# Nanobody substitutions against an ImmA/IrrE family metallo-endopeptidase

The target was an ImmA/IrrE family metallo-endopeptidase from Gammaproteobacteria.

Target sequence: MRRRDKFMDELTTLQKILTFLAEIDIEAREAHIEQKTFLPGILIDKGKLIFDKDKMKNPGDLLHEAGHIAVTEFAARGTLSGDVYTAGHSPADEMAAIAWSWAALQFIGLPSQILFHQDGYKGASENYIETFSQGQGFGYPMLVYYGLCLAPETKEGYPSMCSWLRD

Starting nanobody (VHH), numbered sequentially along the chain: QVQLVESGGGLVQAGGSLRLSCAASRSLRALRSVGWYRQAPGKQRELVADISSYGSTNYADSVKGRFTIARDNAKNTAYLQMNSLKPEDTAVYYCNAKKYSAGGTSLWGQGTQVTVSS

In silico complex, binder last:
Amino acid sequence: MRRRDKFMDELTTLQKILTFLAEIDIEAREAHIEQKTFLPGILIDKGKLIFDKDKMKNPGDLLHEAGHIAVTEFAARGTLSGDVYTAGHSPADEMAAIAWSWAALQFIGLPSQILFHQDGYKGASENYIETFSQGQGFGYPMLVYYGLCLAPETKEGYPSMCSWLRD
Amino acid sequence: QVQLVESGGGLVQAGGSLRLSCAASRSLRALRSVGWYRQAPGKQRELVADISSYGSTNYADSVKGRFTIARDNAKNTAYLQMNSLKPEDTAVYYCNAKKYSAGGTSLWGQGTQVTVSS
Repeated sequence: MRRRDKFMDELTTLQKILTFLAEIDIEAREAHIEQKTFLPGILIDKGKLIFDKDKMKNPGDLLHEAGHIAVTEFAARGTLSGDVYTAGHSPADEMAAIAWSWAALQFIGLPSQILFHQDGYKGASENYIETFSQGQGFGYPMLVYYGLCLAPETKEGYPSMCSWLRD
Repeated sequence: QVQLVESGGGLVQAGGSLRLSCAASRSLRALRSVGWYRQAPGKQRELVADISSYGSTNYADSVKGRFTIARDNAKNTAYLQMNSLKPEDTAVYYCNAKKYSAGGTSLWGQGTQVTVSS
């Protein structure tokens, strides 16, 4: 019962995430991943997500990796592969991806701990949940600069989005 | 490509009601906003009402209090409830949607005729 309940919960959450990604034209494909990855069971291949159901521990990590794809300029997106840190994403890109993933999580209507889970963010997940929930999160100024959303104080500003993918 | 199909138009007496539907071929969540414009013969197309994916609504002054827009994401359909119809509401009503993209690219339905007789 324990294993079945966790498995059904993860599939439901994963299906919601995959539906959203398809809606915004971020391709995600299931495949076996042989190599070690920074986020278990997830990698980026030429601007597309690859995930391994058997190795993936936290489906919310798909939103985090989708965030890196989304904040990458369109012309460069098709060359984004592997571990995004090794592929040259900066700390600012990481902040933007986190802000993007929070907006996506809110849009989908998933619990905050799906994204900010205990296995990630160097133990800062509960602090991030509190900070972002109070409108005091980080990274959204980059999203505003990219034209993906409006400032939080405006009508339908961050975490509401105007566009999901950077041009 | 997303397609929009309007329905629910027709002939109605002044003071009557109609409900327009706009069915989207893809998820309404993938659209930043959906709504209706209308065009009477010899006139420019004008906004009637729209609703954003986040629930914010806008109405033309001429329809406020009489028309109500809603969306049903589960059915991928937007609705325009039109009450207290007047002859001046007579027009072709076009479903319109804006994409999540820079510039908010518009998509248009084929239009449905609404005729309000006195």

Every structure and binding outcome here was computed, and none was measured.

## 1. R29T/S52V/S56G/A102I

Introduced into the starting nanobody, the first reference, R29T/S52V/S56G/A102I produced a large loss in predicted binding. In CDR1, R29 had formed a salt bridge with target E23 and rested against target F107. In CDR2, S52 and S56 had hydrogen-bonded to target E156, with S56 also reaching target K155. A102 in CDR3 had only grazed target D167.

The mutant could not be placed reliably on the target. Removing the charge and the hydroxyls behind those polar contacts was a plausible cause.

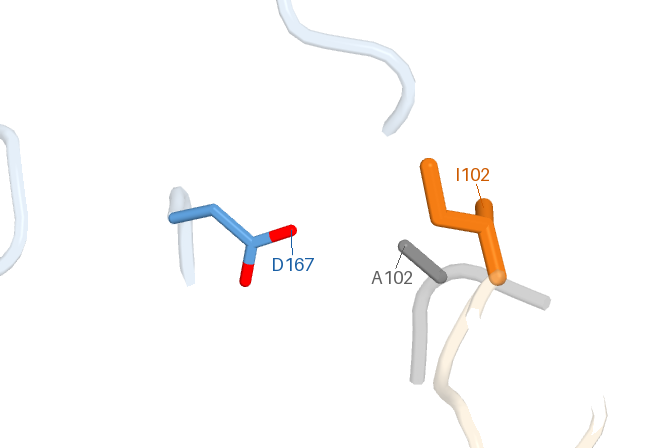
A102I near target D167, with the mutant laid onto the reference pose, the old side chain in gray, the new one in orange and the target in blue. Each close-up shows one of several predicted models, with close polar atoms joined by dashes; only those that persist from model to model count as bonds in the text.

## 2. R29V/R32W/Y54N/S56D

Relative to the reference, R29V/R32W/Y54N/S56D was predicted to bind much worse, and no dependable pose emerged. Binder R29 and R32 had paired with target E23 and E156 respectively, salt bridges that neither valine nor tryptophan could form. Y54 in CDR2 had lain against target F107, E156 and S160 while hydrogen-bonding to the backbone of target M161. Asparagine lacked the ring for that packing, and S56D may have added repulsion by putting an acid beside target E156.

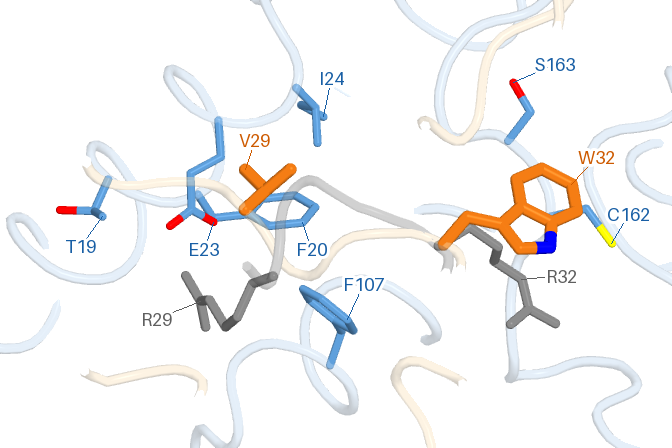
R29V and R32W laid onto the reference pose, with target residues including E23, F107 and C162.

## 3. A30I/S56Y/K99R/Y100W

With A30I/S56Y/K99R/Y100W, predicted affinity improved, and this mutant became the reference. In CDR1, I30 kept alanine's contact with target E23 and extended to target T19. Y56 gave up serine's hydrogen bonds but still leaned on target E156, and it bonded to target S160.

In CDR3, Y100 had covered target M161 through W164. W100 retained target M161 and W164, added target E23, I24 and F107, and hydrogen-bonded through its backbone to that glutamate. R99 just brushed target E23, where K99 had made no lasting contact.

The pose also shifted. Binder S27 left target E23, R29 traded its salt bridge for hydrogen bonding to the target backbone at I108, and S53 settled against target F107. Larger nonpolar side chains probably fitted the target's helices better, although no single substitution could be credited.

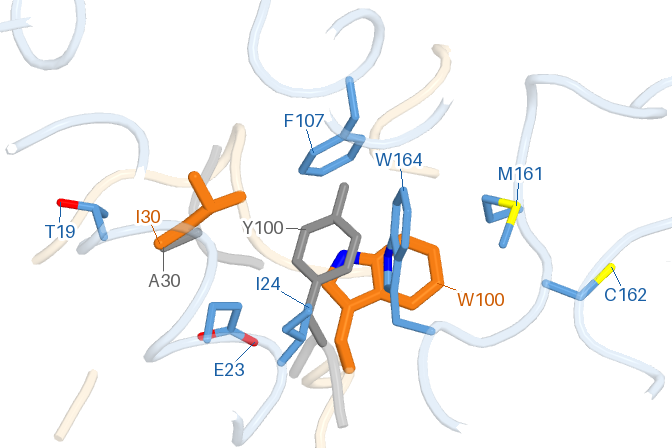
Y100W and A30I, with the old binder laid onto the new pose, among target T19, E23, I24, F107 and W164.

## 4. S27L/R29I/S53T/Y54F

The S27L/R29I/S53T/Y54F mutant was expected to lose much of the reference's affinity, and its position on the target was uncertain. Y54F kept the ring but removed the hydroxyl, the likely partner of the target M161 backbone. Likewise, isoleucine could not reproduce the hydrogen bonds from R29 to the backbone of target F107 and I108. S53T added a branch right against target F107, while S27 had no stable contact to lose. Either lost hydrogen bonds or crowding could have been responsible.

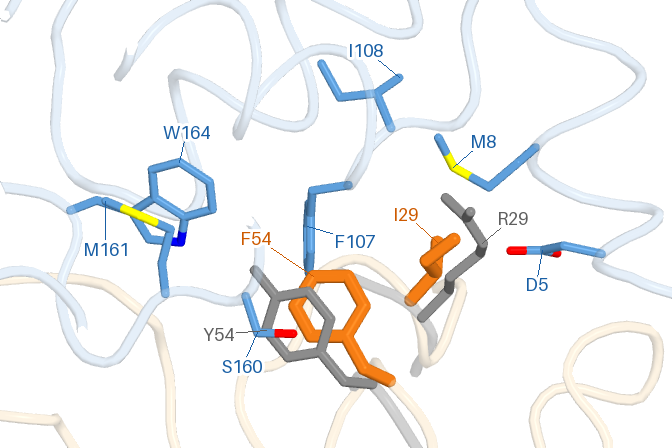
Y54F and R29I laid onto the reference pose, with target F107, I108, S160 and M161.

## 5. L31N/S101H

Placed in the reference, L31N/S101H caused a steep drop in computed binding and left no trustworthy pose. L31 in CDR1 had only skimmed target E23, and S101 in CDR3 had sat against target D25. These modest contacts did not readily explain the loss. Histidine may have been too bulky, or the leucine may have supported the shape of CDR1.

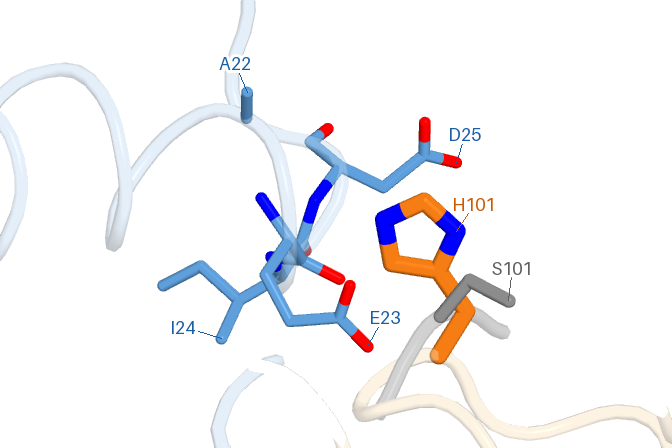
S101H laid onto the reference pose beside target A22, E23, I24 and D25.

## 6. Y54D/R99K

Compared with the reference, Y54D/R99K was predicted to bind far more weakly, with no reliable pose. R99K kept the positive charge at a position that hardly met target E23, so Y54D was the likelier cause. It replaced a ring lying on target F107 and S160 with a short carboxylate, which would be costly to bury and poorly suited to keeping the bond to the target M161 backbone.

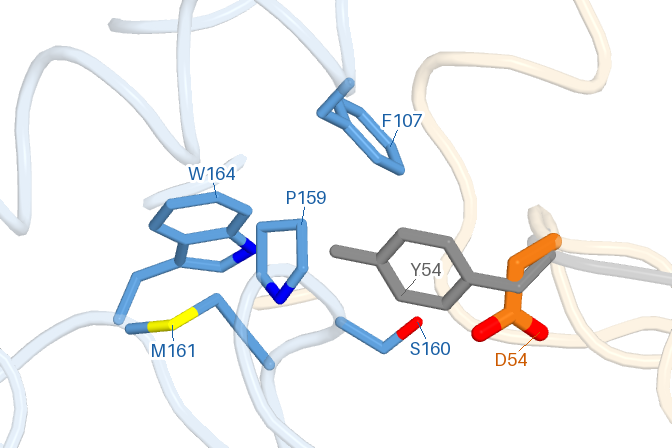
Y54D laid onto the reference pose, with target F107, S160, M161 and W164.

## 7. R29P/Y54K

For R29P/Y54K, modelled affinity worsened sharply, and the binding mode was unresolved. Proline could not supply arginine's hydrogen bonds to the backbone of target F107 and I108, and it may have distorted CDR1. Lysine had the length to stand in for Y54 but offered no flat aromatic face to target F107.

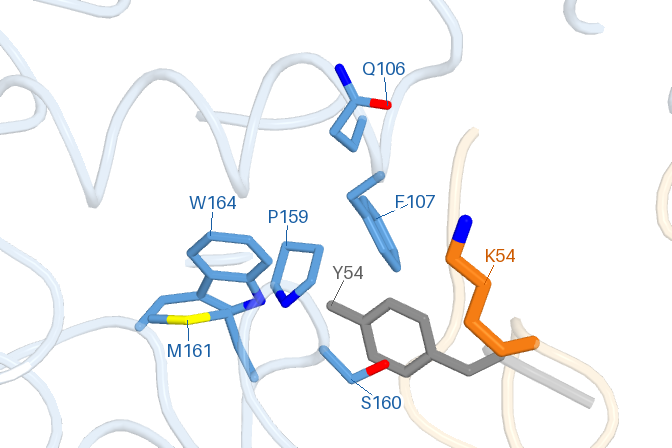
Y54K laid onto the reference pose, with target F107, P159, S160 and M161.

## 8. R29W/T105E

The R29W/T105E mutant gained predicted affinity and was carried forward as the reference. Where R29 had hydrogen-bonded to the backbone of target F107 and I108, W29 packed against those residues. Next to it, binder I30 moved from target T19 to target F20.

Position 105 in CDR3 made no persistent contact as either threonine or glutamate. The gain therefore probably came from the broad indole covering a hydrophobic patch, though R29W was not tested alone.

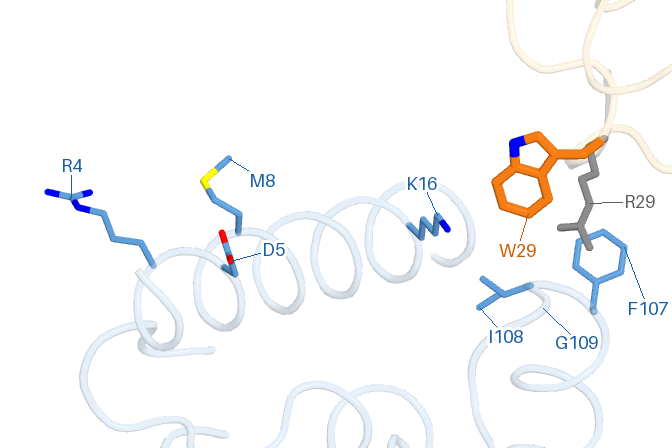
R29W with target residues including M8, K16, F107 and I108.

## 9. W29F/L31S/S53L/R99P

Introduced into the new reference, W29F/L31S/S53L/R99P produced a large predicted loss, without a credible pose. Binder R99 had by now formed a salt bridge with target E23, and proline removed that charge while constraining CDR3. Phenylalanine offered target F107 and I108 less surface than W29, and leucine may have overfilled the place where S53 met target F107. L31 had still made only glancing contact with target E23.

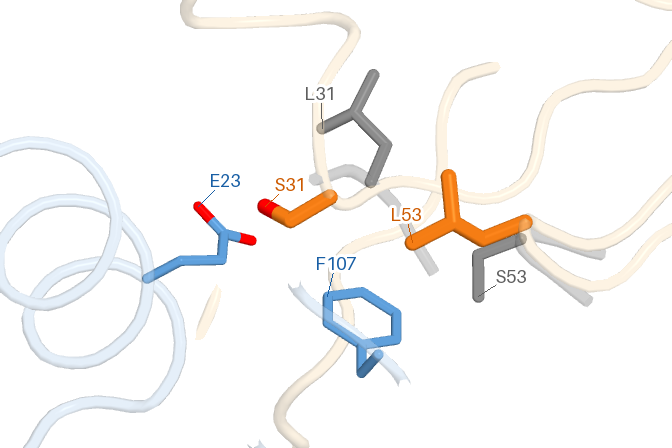
S53L and L31S laid onto the reference pose, with target E23 and F107.

## 10. I30L/L31K/S53R/S101N

Relative to the reference, I30L/L31K/S53R/S101N was computed to bind much worse and could not be positioned with confidence. I30 had fitted against target F20 and E23, where leucine's different branching may have mattered. S53R put a long, charged side chain by target F107, and L31K added charge at the edge of the interface. S101 had bonded to target E23 backbone to backbone, which asparagine could in principle also do, so its role was unclear.

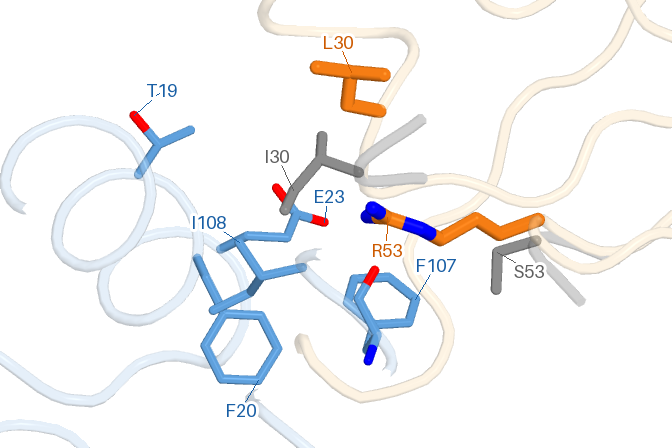
S53R and I30L laid onto the reference pose, with target T19, F20, E23, F107 and I108.

## 11. Y54E/Y56W/R99Q/S101R

With Y54E/Y56W/R99Q/S101R, predicted affinity fell a long way. E54 still touched target F107 but lost tyrosine's packing with target S160 and its bond to the target M161 backbone. W56 lay against target K155 and E156, without the hydrogen bond Y56 had made to target S160.

Q99 lost the salt bridge to target E23, while R101 formed one with that residue and kept its own backbone bond. The relocated charge did not rescue the mutant, which suggested that the CDR2 tyrosines mattered for hydrogen bonding as well as bulk.

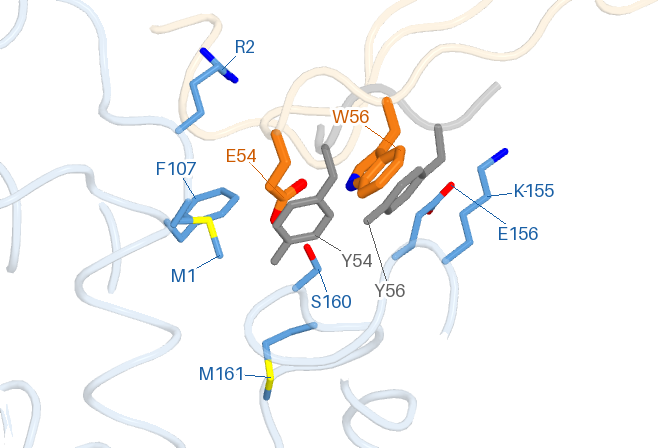
Y54E and Y56W with target F107, K155, E156, S160 and M161.

## 12. I30N/S53N/Y54L/Y56V

The I30N/S53N/Y54L/Y56V mutant was expected to lose a great deal of affinity, and no convincing pose was found. I30N put a polar amide where isoleucine had met target F20, and S53N enlarged the residue beside target F107. Leucine and valine kept positions 54 and 56 hydrophobic, but their side chains could not hydrogen-bond to target M161 and S160. Both CDR1 and CDR2 may have lost their hold.

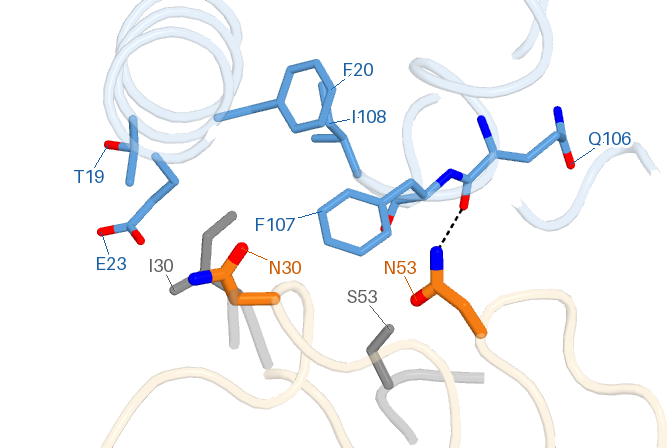
I30N and S53N with target T19, F20, E23 and F107.

## 13. S27H/A102L/G103R/S106D

Added to the reference, S27H/A102L/G103R/S106D produced a gain in predicted binding, and the mutant took over as reference. Neither S27 nor G103 had held a steady contact. Now H27 rested on target L11 and T19, and R103 formed a salt bridge with target D25. L102 kept alanine's backbone hydrogen bond to that aspartate, and binder position 106 remained uninvolved.

Elsewhere, W29 reached target K16, I30 regained target T19, and S101 hydrogen-bonded to target D25. The improvement plausibly came from extending the interface through CDR1 and CDR3 while preserving its centre.

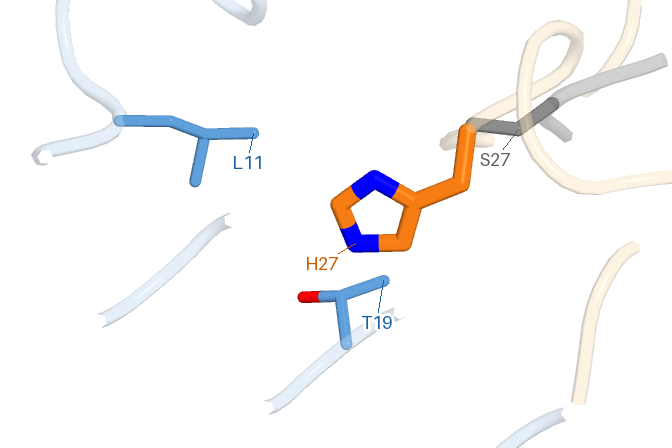
S27H with target L11 and T19.

## 14. W29R/Y56S

Against that reference, W29R/Y56S was predicted to bind far worse. Both substitutions restored starting residues. W29 had spanned target M8, K16, T19, F107 and I108, while Y56 had engaged target E156 and S160. The mutant adopted a different pose, in which neither R29 nor S56 held on to the target. One or both aromatics had probably become important for holding the binder's orientation.

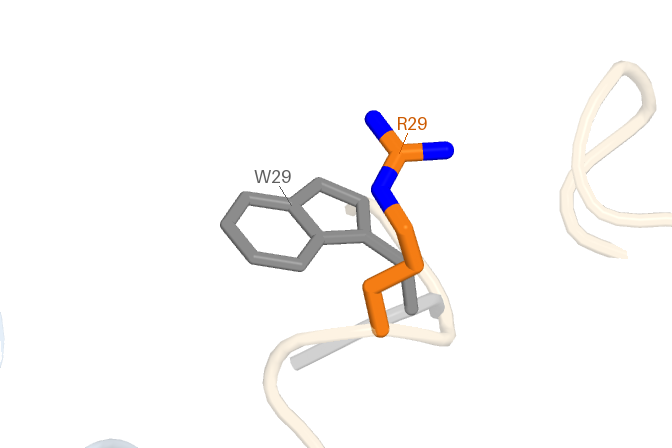
W29R, with the old binder laid onto the new pose and no target residue within drawing range.

## 15. I30Q/S101D/L102H/R103G

For I30Q/S101D/L102H/R103G, computed affinity worsened greatly, and the pose was left in doubt. R103G removed the salt bridge to target D25, while S101D placed a negative charge near target E23 and D25, probably turning attraction into repulsion. I30Q made the residue facing target T19, F20 and E23 polar. L102 had bonded through its backbone, so the effect of histidine was harder to judge.

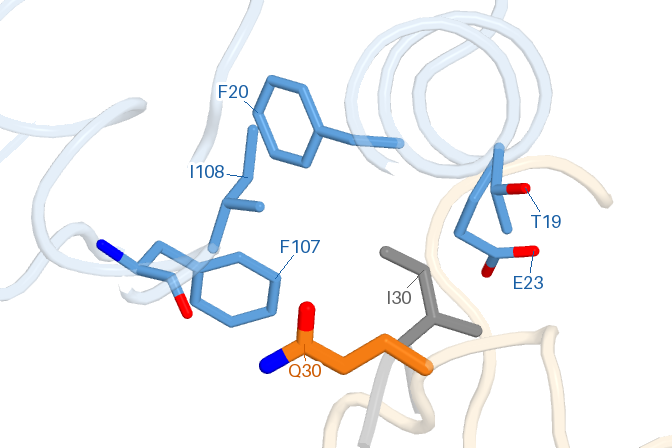
I30Q laid onto the reference pose, with target T19, F20, E23, F107 and I108.

## 16. W29R/Y54G/Y56S/S101N

The W29R/Y54G/Y56S/S101N mutant lost much of the reference's predicted affinity and sat differently on the target. R29 left the patch around target F107 and I108 and merely grazed target S163, L165 and D167. G54 made a backbone bond with target E23 in place of tyrosine's contacts around target M161. S56 had no stable partner, and position 101 moved from target E23 and D25 to target E156. The new polar contacts apparently could not replace the aromatic packing.

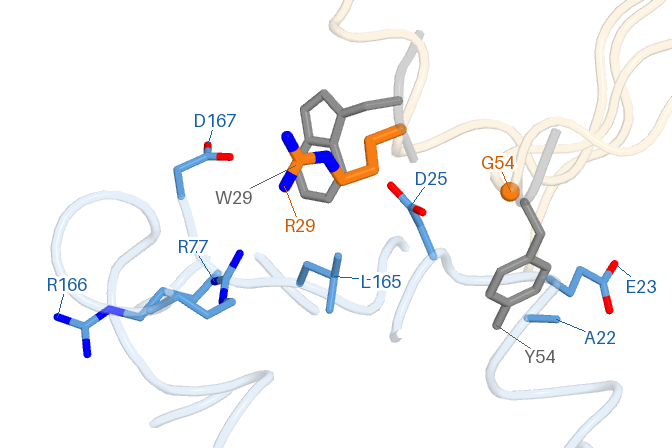
W29R and Y54G, with the old binder laid onto the new pose, and target residues including E23, D25, L165 and D167.

## The best design and what the predictions favored

Mutant 13 was the best overall, with far better predicted binding than the start. It carried S27H/R29W/A30I/S56Y/K99R/Y100W/A102L/G103R/T105E/S106D, accumulated from mutants 3, 8 and 13.

Final sequence: QVQLVESGGGLVQAGGSLRLSCAASRHLWILRSVGWYRQAPGKQRELVADISSYGYTNYADSVKGRFTIARDNAKNTAYLQMNSLKPEDTAVYYCNAKRWSLRGEDLWGQGTQVTVSS

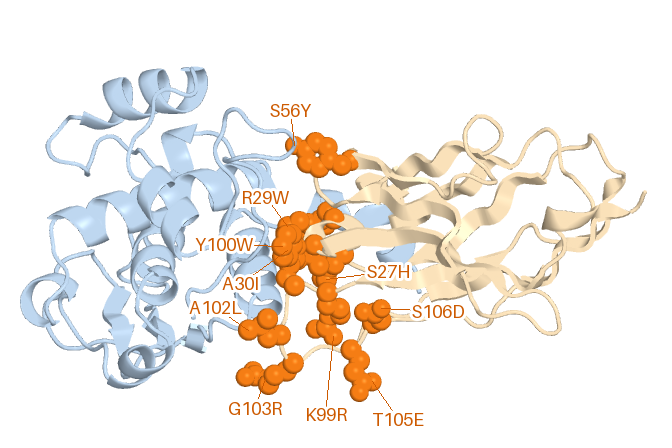
The whole final complex, with the target in pale blue, the binder in pale orange and side chains that differ from the start as orange spheres.

Substitutions always came in groups, so the preferences at each position remained inferences. The predictions favored large hydrophobic side chains against the target's helices: W29 over target M8, F107 and I108, I30 against target T19 and F20, and W100 among target I24, F107 and W164. H27 extended that surface to target L11, while a small serine suited position 53.

Along the target loop from E156 to C162, they favored tyrosines at binder positions 54 and 56, each combining packing with hydrogen bonding, and R32 bonded to the target C162 backbone. Facing the acidic target E23 and D25, they favored arginines at 99 and 103, supported by backbone hydrogen bonds from binder residues 100 to 102.

The changes to avoid, judging by the mutants with weaker predicted binding, were replacing Y54 even with phenylalanine, giving up W29 or Y56, making position 30 polar, enlarging S53 or S101, swapping L31 for a polar residue, and removing positive charge or adding an acid opposite target E23 and D25.